Engineer: The surface this nanobody covers is a helical face, with an adjoining loop and strand, on the acid stress protein IbaG from Buchnera aphidicola.

The target sequence is MQLDKIQNTIKNQLNLKKVLISNHNNHFLITAIGNSFIGMNSLKRQKSIYKILMPYFLTKEIHAVQIQAYTVSEWDQKKFNEK

The starting nanobody is QVQLQESGGGLVQAGGSLRLSCAASGGTISTYDIAWFRQAPGKAREFAAGIYTFVDVTDYEDSVKGRFTISRDNAKNTMYLQMNSLKPEDTAVYYCAARPELVFSSLSDESEFDYWGKGTQVTVSS

A model of the two together, with the target as the first chain:
């Protein structure tokens, strides 16, 4: 399975600015960034992404994920604070 | 402190049906992912059926699809496994299990399940 395909699927379905997928010690981290998340709490953001990923869990193509979801401003602030 | 207890196992002829129940006590399971696992003699325990509660999606192993149905009654704090068209290959100890709903991993990953019943024997004779 191609990670770029999953990134584009999430990005397009949710109209996001950017979706990043990384693999750290067999744990997949999905970072999703976009203003479609404005007005949504963290759980609602995670649910919207998790629903898109369900077909991959059901086909066993994905075993485990961690989901991080930000608005553009939240992401910019996170990067600033990490300096 | 959640405790799970299975019931409804027994001996049944091939082609028959059984309904397993798993009652929870000491806490509610309405926001947990729930699953049934089974262990045949001499084999590793395997996933049979489960619910991704956060997204309300069910999953089944291929060998039981169309024959088994997992369900839950939150008012009774109980989960069920309806097993139809039983085969001798379904003979196993059946375990119910629960994990937090925000784990984001396959239901087949036993290591993520915090609460387990003690198991109930299902024996399907030919």
């Amino acid at each position: 399975m191609q990670l770029d395909k999953i990134q584009n699927t999430i990005k397009n379905q949710l109209n996001l600015k950017k979706v990043l997928i990384s693999n750290h010690n067999n744990h997949f981290l999905i970072t999703a960034i976009g203003n479609s998340f404005i007005g949504m709490n963290s759980l609602k953001r995670q649910k919207s992404i998790y629903k898109i990923l369900m077909p991959y869990f059901l086909t066993k193509e994905i075993h485990a994920v961690q989901i991080q979801a930000y608005t553009v401003s939240e992401w910019d602030q996170k990067k600033f604070n990490e300096k | 402190q959640v405790q799970l207890q299975e019931s409804g196992g027994g001996l049944v002829q091939a082609g028959g049906s059984l309904r397993l129940s798993c009652a929870a006590s000491g806490g509610t399971i309405s926001t947990y992912d729930i699953a049934w696992f089974r262990q045949a003699p001499g084999k590793a325990r395997e996933f049979a059926a489960g619910i991704y509660t956060f997204v309300d999606v069910t999953d089944y192993e291929d060998s039981v699809k169309g024959r088994f149905t997992i369900s839950r009654d939150n008012a009774k704090n109980t989960m069920y496994l309806q097993m139809n068209s039983l085969k001798p290959e379904d003979t196993a100890v059946y375990y119910c299990a629960a994990r937090p709903e925000l784990v984001f991993s396959s239901l087949s990953d036993e290591s993520e399940f915090d609460y387990w019943g003690k198991g109930t024997q299902v024996t399907v004779s030919s």

Which residues meet there?

Analyst: Every structure and binding effect here is computed, not measured. Numbering runs sequentially along each chain, not by an antibody scheme. In the binder's CDR2, Tyr52, Phe54, Val55 and Val57 cover the target's helical face between Leu43 and Leu58, and Asp59 forms a salt bridge with target Lys60. In CDR3, Leu102 touches target Leu43, while Phe104, Ser105 and Ser106 run alongside target His63, Ala64 and Val65.

Engineer: Would Y52Q with L102F disrupt binding to the target?

Analyst: Yes, predicted binding is severely disrupted. Binder Tyr52 originally rests on target Met54 and Phe57, and Leu102 on target Leu43, but the mutant has no reliable placement. Losing an aromatic ring or adding bulk at 102 could each be responsible.

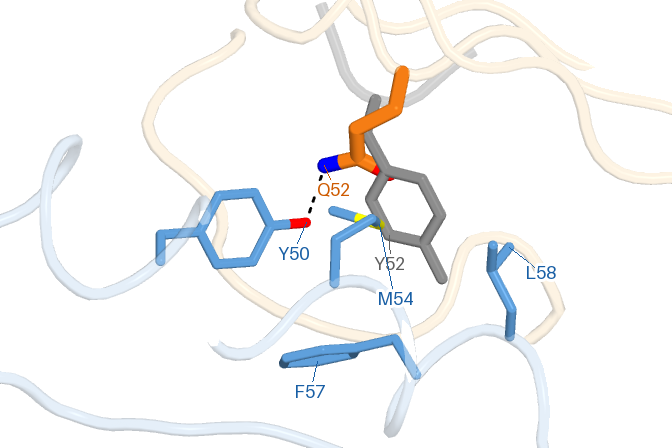
Y52Q near target Tyr50, Met54, Phe57 and Leu58, with the old side chain gray, the new one orange and target residues blue. Here and below, any dashes link polar atoms that lie close in one sampled model; the text follows the consensus of the predictions, so the two can differ.

Engineer: Does F104R with S105K improve binding?

Analyst: No, it makes predicted binding worse. Binder Arg104 keeps phenylalanine's backbone hydrogen bond to target Val65 and hydrogen-bonds to Gln46, but no longer reaches Ile67. Lys105 touches target Ala64 as serine does, and binder Phe54 loses target Leu43. Added positive charge may suit this lysine-rich, partly hydrophobic site poorly.

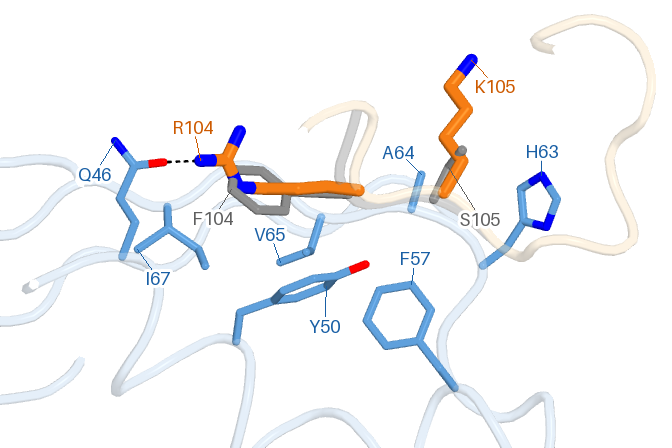
F104R and S105K beside target Gln46, Tyr50, Ala64, Val65 and Ile67.

Engineer: I'm planning to introduce D59G and S105D. What happens to binding?

Analyst: Predicted binding falls sharply, with no dependable pose. Glycine cannot replace binder Asp59's salt bridge to target Lys60 or its packing on Leu58, and Asp105 brings a charge to the position facing the target's nonpolar Ala64. Either could be costly.

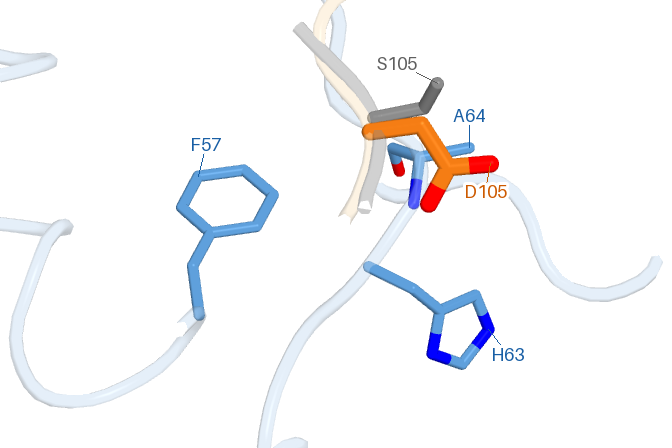
S105D near target Phe57, His63 and Ala64.

Engineer: Would V55K disrupt binding?

Analyst: Yes, it is predicted to do so badly. Binder Val55 nestles among target Tyr50, Lys51 and Met54, whereas the mutant finds no convincing fit. A long, positive side chain is probably unwelcome so close to Lys51.

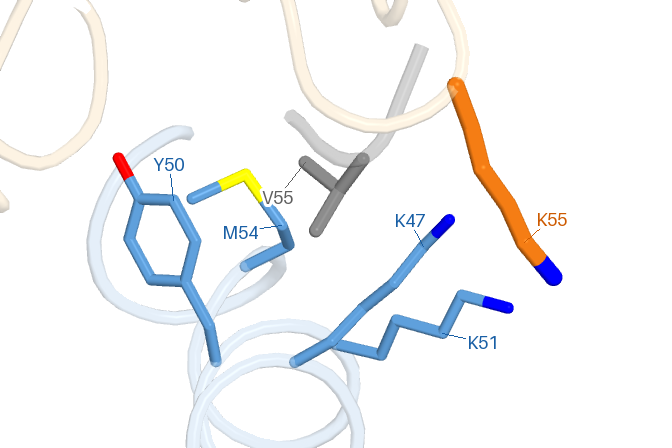
V55K, overlaid on the earlier design's pose, with target Lys47, Tyr50, Lys51 and Met54.

Engineer: Does Y52F with F104L improve binding?

Analyst: No, predicted binding is far worse, and the complex cannot be placed with confidence. Binder position 52 loses its hydroxyl, and 104 loses the ring lying against target Gln46, Tyr50, Val65 and Ile67. Both changes look conservative, and the pair doesn't reveal which matters.

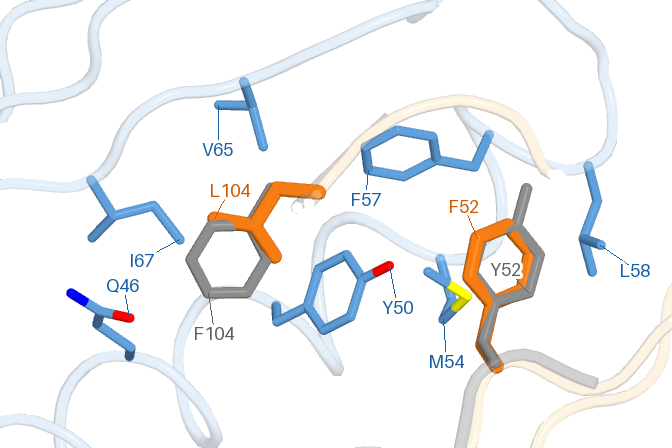
Y52F and F104L among target Gln46, Tyr50, Met54, Phe57, Val65 and Ile67.

Engineer: Suppose I introduce S106W. What happens to binding?

Analyst: Predicted binding decreases. Binder Ser106 touches target His63 and shares a backbone hydrogen bond with it. Tryptophan keeps both, adds packing on target Lys60 and Ile62, and hydrogen-bonds to Ile62's backbone. Those gains don't explain the decline, though the large, rigid ring may be awkward to accommodate.

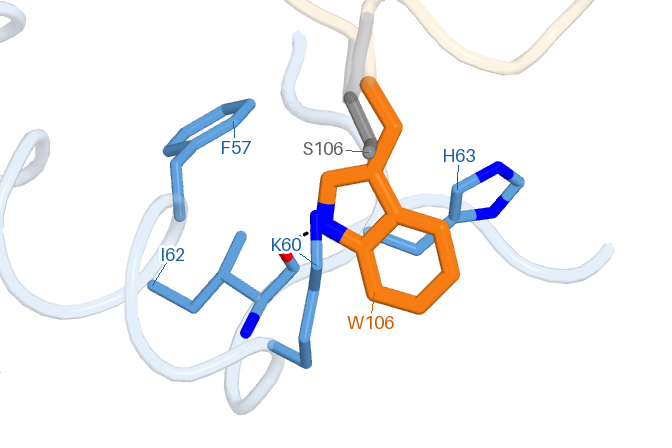
S106W with target Phe57, Lys60, Ile62 and His63.

Engineer: Would V57F with V103L disrupt binding?

Analyst: Yes, the predicted loss is large. Binder Val57 touches target Met54 and Leu58, but phenylalanine keeps only Met54. Binder Val103 just grazes target Val65, and leucine makes no lasting contact. The salt bridge from binder Asp59 to target Lys60 also goes, as does binder Leu102's contact with target Leu43, suggesting that the extra bulk shifts both loops.

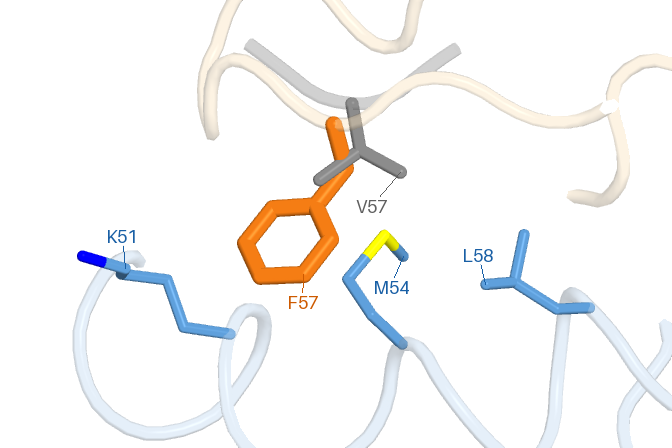
V57F beside target Lys51, Met54 and Leu58.

Engineer: Does S106L improve binding?

Analyst: Yes, it is predicted to. Binder Leu106 preserves serine's packing and backbone hydrogen bond with target His63, and extends to target Phe57 and Lys60. It probably covers hydrophobic surface that serine is too short to reach, including the Phe57 ring that tryptophan misses. This mutant becomes the best design so far, and the next mutations build on it.

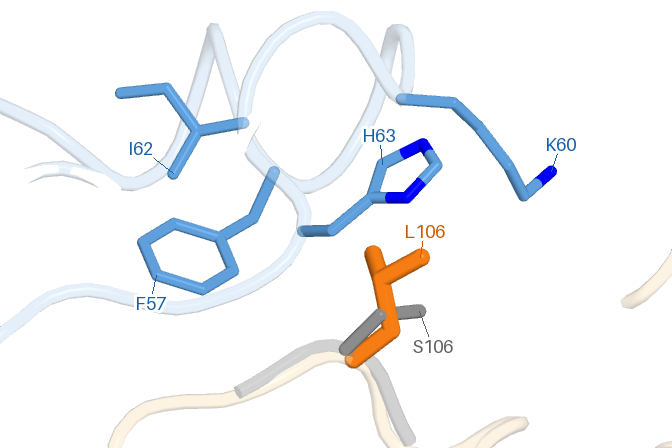
S106L with target Phe57, Lys60, Ile62 and His63.

Engineer: I'm planning F104L with L106M. What happens to binding?

Analyst: Predicted binding drops steeply. Binder Leu104 keeps target Tyr50, Val65 and Ile67 but loses Gln46, while Met106 keeps target Lys60 and His63 but loses Phe57. The backbone hydrogen bonds survive, and binder Leu102 gains target Tyr50. Thinner packing at the mutated positions may be the cause, but their shares can't be separated.

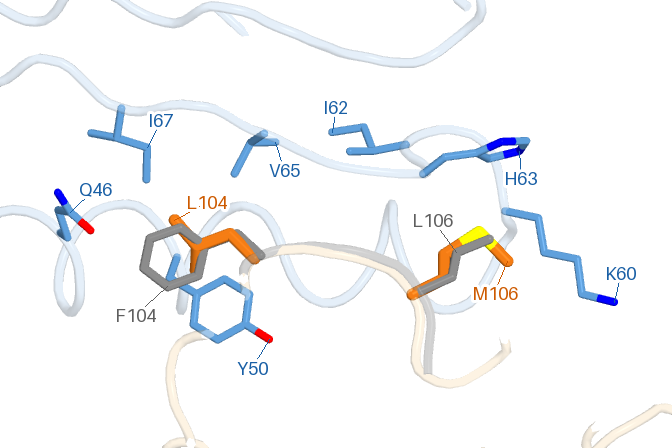
F104L and L106M near target Gln46, Tyr50, Lys60, His63 and Val65.

Engineer: Would S105T with L106R disrupt binding?

Analyst: No, predicted binding looks undisturbed. Binder Thr105 touches target His63 as well as Ala64. Arg106 keeps leucine's contacts, Phe57 included, adds target Ile62, and gains a hydrogen bond to His63, as does binder Asp109. Repulsion between Arg106 and nearby target Lys60 may cancel these gains. Ser105 and Leu106 stay.

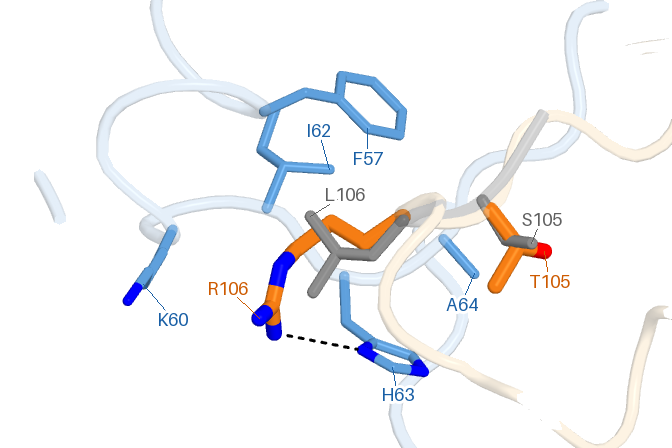
S105T and L106R beside target Phe57, Lys60, Ile62, His63 and Ala64.

Engineer: Does V55M with F104L improve binding?

Analyst: No, the prediction is roughly neutral. Binder Met55 keeps target Lys51 but gives up Tyr50 and Met54, and Leu104 again loses target Gln46. Neighbors may compensate, as binder Phe54 gains target Lys51 and binder Leu102 gains target Lys47 and Tyr50. So leucine at 104 is tolerable in some company, though neither mutation is kept.

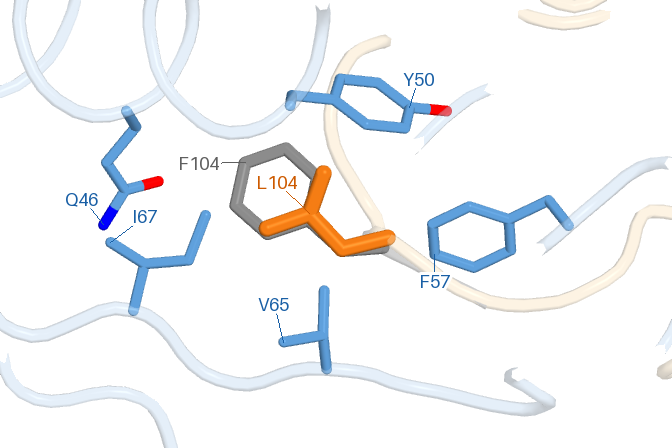
F104L with target Gln46, Tyr50, Val65 and Ile67.

Engineer: What happens to binding if I introduce Y52L?

Analyst: It is predicted to fall a long way. In the best design so far, binder Tyr52 lies against target Met54, and with leucine no trustworthy pose emerges. As the only mutation here, it suggests that hydrophobicity alone cannot replace tyrosine.

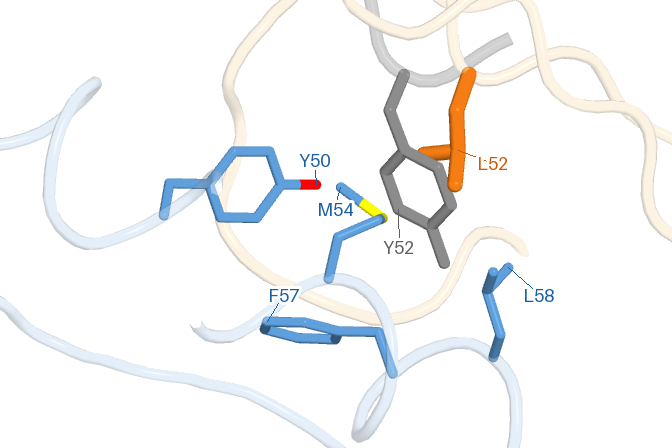
Y52L near target Tyr50, Met54, Phe57 and Leu58.

Engineer: Would Y52M disrupt binding?

Analyst: Yes, predicted binding suffers heavily, and the placement is again uncertain. Methionine is longer and more flexible than leucine, but it too lacks the broad, flat face that binder Tyr52 offers target Met54. That shape may be what counts.

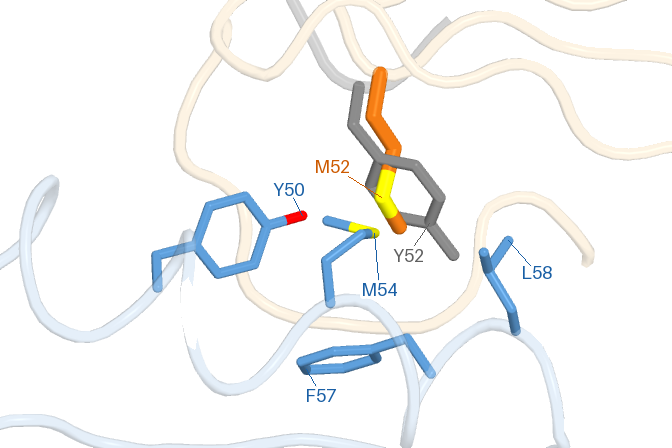
Y52M near target Tyr50, Met54, Phe57 and Leu58.

Engineer: Does Y52P with F104L improve binding?

Analyst: No, predicted binding is much worse, without a credible pose. Proline removes the binder's ring from target Met54 and constrains the CDR2 backbone, while leucine shrinks the side chain facing target Tyr50 and Val65. The single mutations at 52 make proline a suspect, without isolating it.

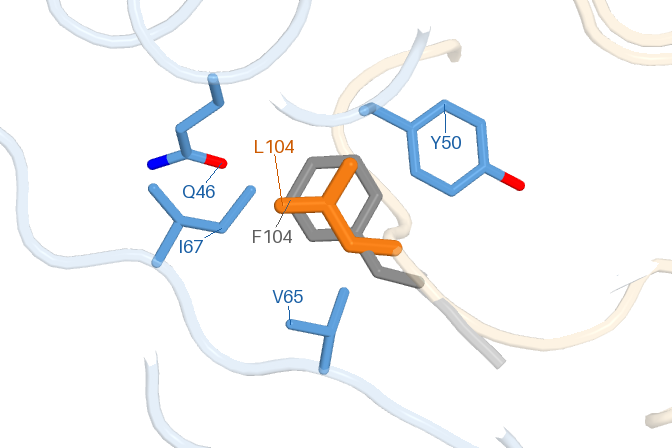
F104L beside target Gln46, Tyr50, Val65 and Ile67.

Engineer: I'm planning to introduce Y52E. What happens to binding?

Analyst: Predicted binding decreases greatly. Binder Glu52 still touches target Met54 and adds packing and a hydrogen bond with Tyr50, while binder Leu102 gains target Lys47. However, binder Val55 loses target Tyr50 and binder Val57 loses target Met54. Tyrosine may therefore help seat the neighboring CDR2 residues.

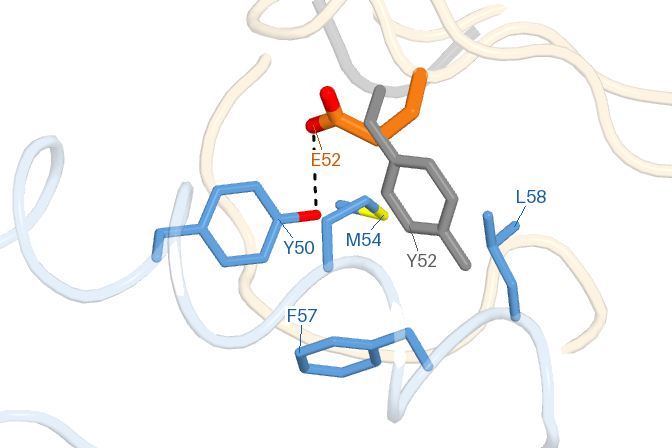
Y52E with target Tyr50, Met54, Phe57 and Leu58.

Engineer: Would F54Y with E101D disrupt binding?

Analyst: No, it enhances predicted binding. Binder Glu101 has no persistent contact, but the shorter Asp101 packs against target Lys47 and forms a salt bridge with it. Binder Tyr54 keeps only Lys47, giving up phenylalanine's contacts with target Leu43, Gln46 and Tyr50. Binder Phe104 also gains Lys47, and Val55 loses Tyr50. The charge pairing plausibly outweighs the lost packing, though neither mutation appears alone. Both join S106L in the best design so far.

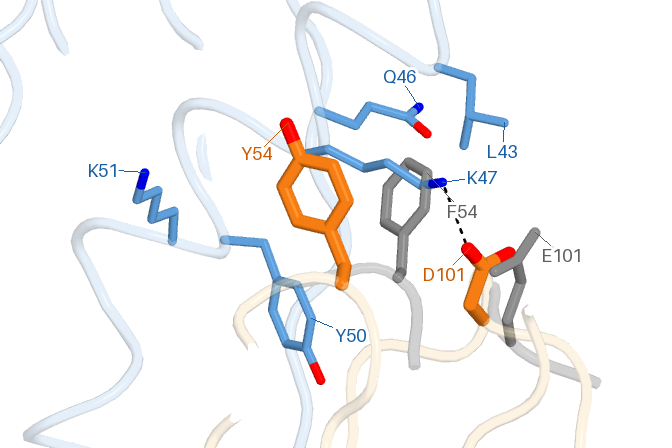
F54Y and E101D around target Leu43, Gln46, Lys47, Tyr50 and Lys51.

Engineer: Does D59P with F104S improve binding?

Analyst: No, it makes predicted binding far worse and leaves the pose unresolved. Proline removes the binder's charge partner for target Lys60, and serine is too small to span target Gln46, Lys47, Tyr50 and Val65 as Phe104 does. Either loss could account for it.

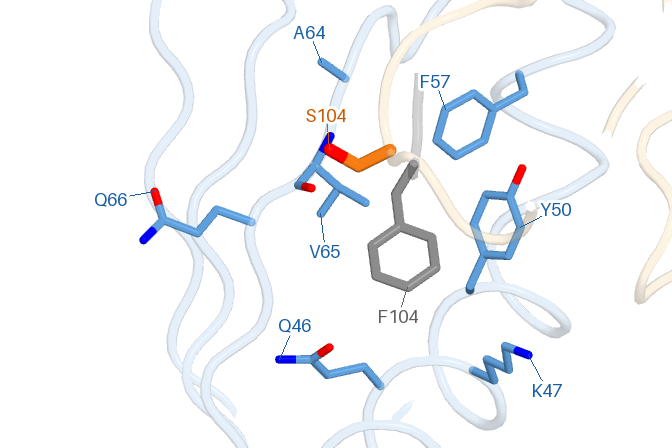
F104S, overlaid on the earlier design's pose, with target Gln46, Lys47, Tyr50 and Val65.

Engineer: Say I introduce L102G and E112K. What happens to binding?

Analyst: Predicted binding increases. By now binder Leu102 only brushes target Leu43, as does glycine, and binder position 112 has no stable target contact with either charge. The contacts don't explain the gain, although a change in CDR3 flexibility or internal charge balance is possible. Both mutations enter the best design so far.

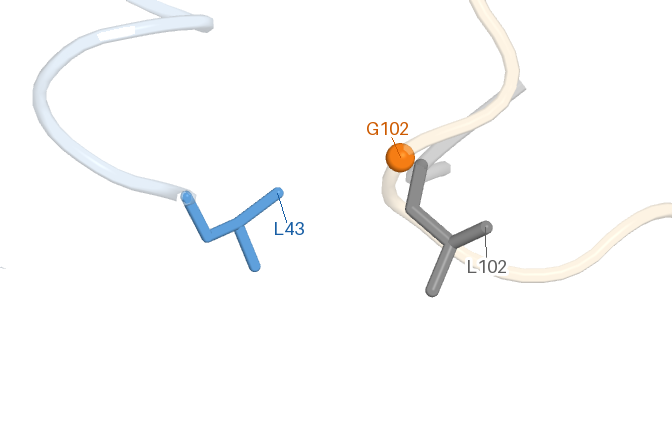
L102G next to target Leu43.

Engineer: Would Y52L disrupt binding in this background?

Analyst: Yes, predicted binding is again far worse. This time there is a pose, with binder Leu52 touching target Met54 as tyrosine does, but binder Val57 loses its contact with Met54. That echoes Y52E and supports the idea that tyrosine positions its neighbors.

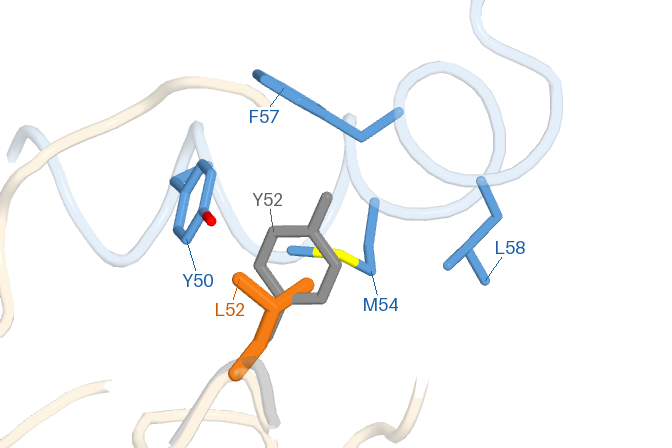
Y52L beside target Tyr50, Met54, Phe57 and Leu58.

Engineer: Which design is best overall?

Analyst: The one carrying F54Y, E101D, L102G, S106L and E112K. It is predicted to bind far better than the start, with a confidently modelled interface.

Its sequence is QVQLQESGGGLVQAGGSLRLSCAASGGTISTYDIAWFRQAPGKAREFAAGIYTYVDVTDYEDSVKGRFTISRDNAKNTMYLQMNSLKPEDTAVYYCAARPDGVFSLLSDESKFDYWGKGTQVTVSS

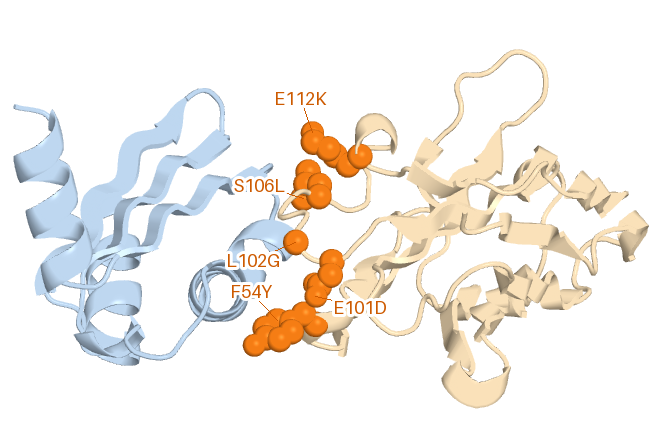
The whole final complex, with the target pale blue, the binder pale orange and side chains that differ from the start as orange spheres.

Engineer: What does this target want from a binder?

Analyst: On the helical face, the predictions favor binder Tyr52 against target Met54, with compact valines at 55 and 57 covering target Lys51, Met54 and Leu58. They favor acidic partners for the target's lysines: binder Asp59 for Lys60, and Asp101 for Lys47, where binder Tyr54 also rests.

Along the target's loop and strand, they favor backbone hydrogen bonds from binder 104 to Val65 and from binder 106 to His63. The preferred side chains are phenylalanine at 104, reaching target Gln46, Lys47 and Tyr50, a small neutral residue at 105 over target Ala64, and leucine at 106, reaching target Phe57. Gly102 and Lys112 are favored as a pair, for reasons that remain unclear.

The predictions argue against replacing binder Tyr52, placing lysine at 55 or putting tryptophan at 106. Less certainly, because these mutations come in pairs, they also argue against removing Asp59, enlarging Val57, or making 104 or 105 charged.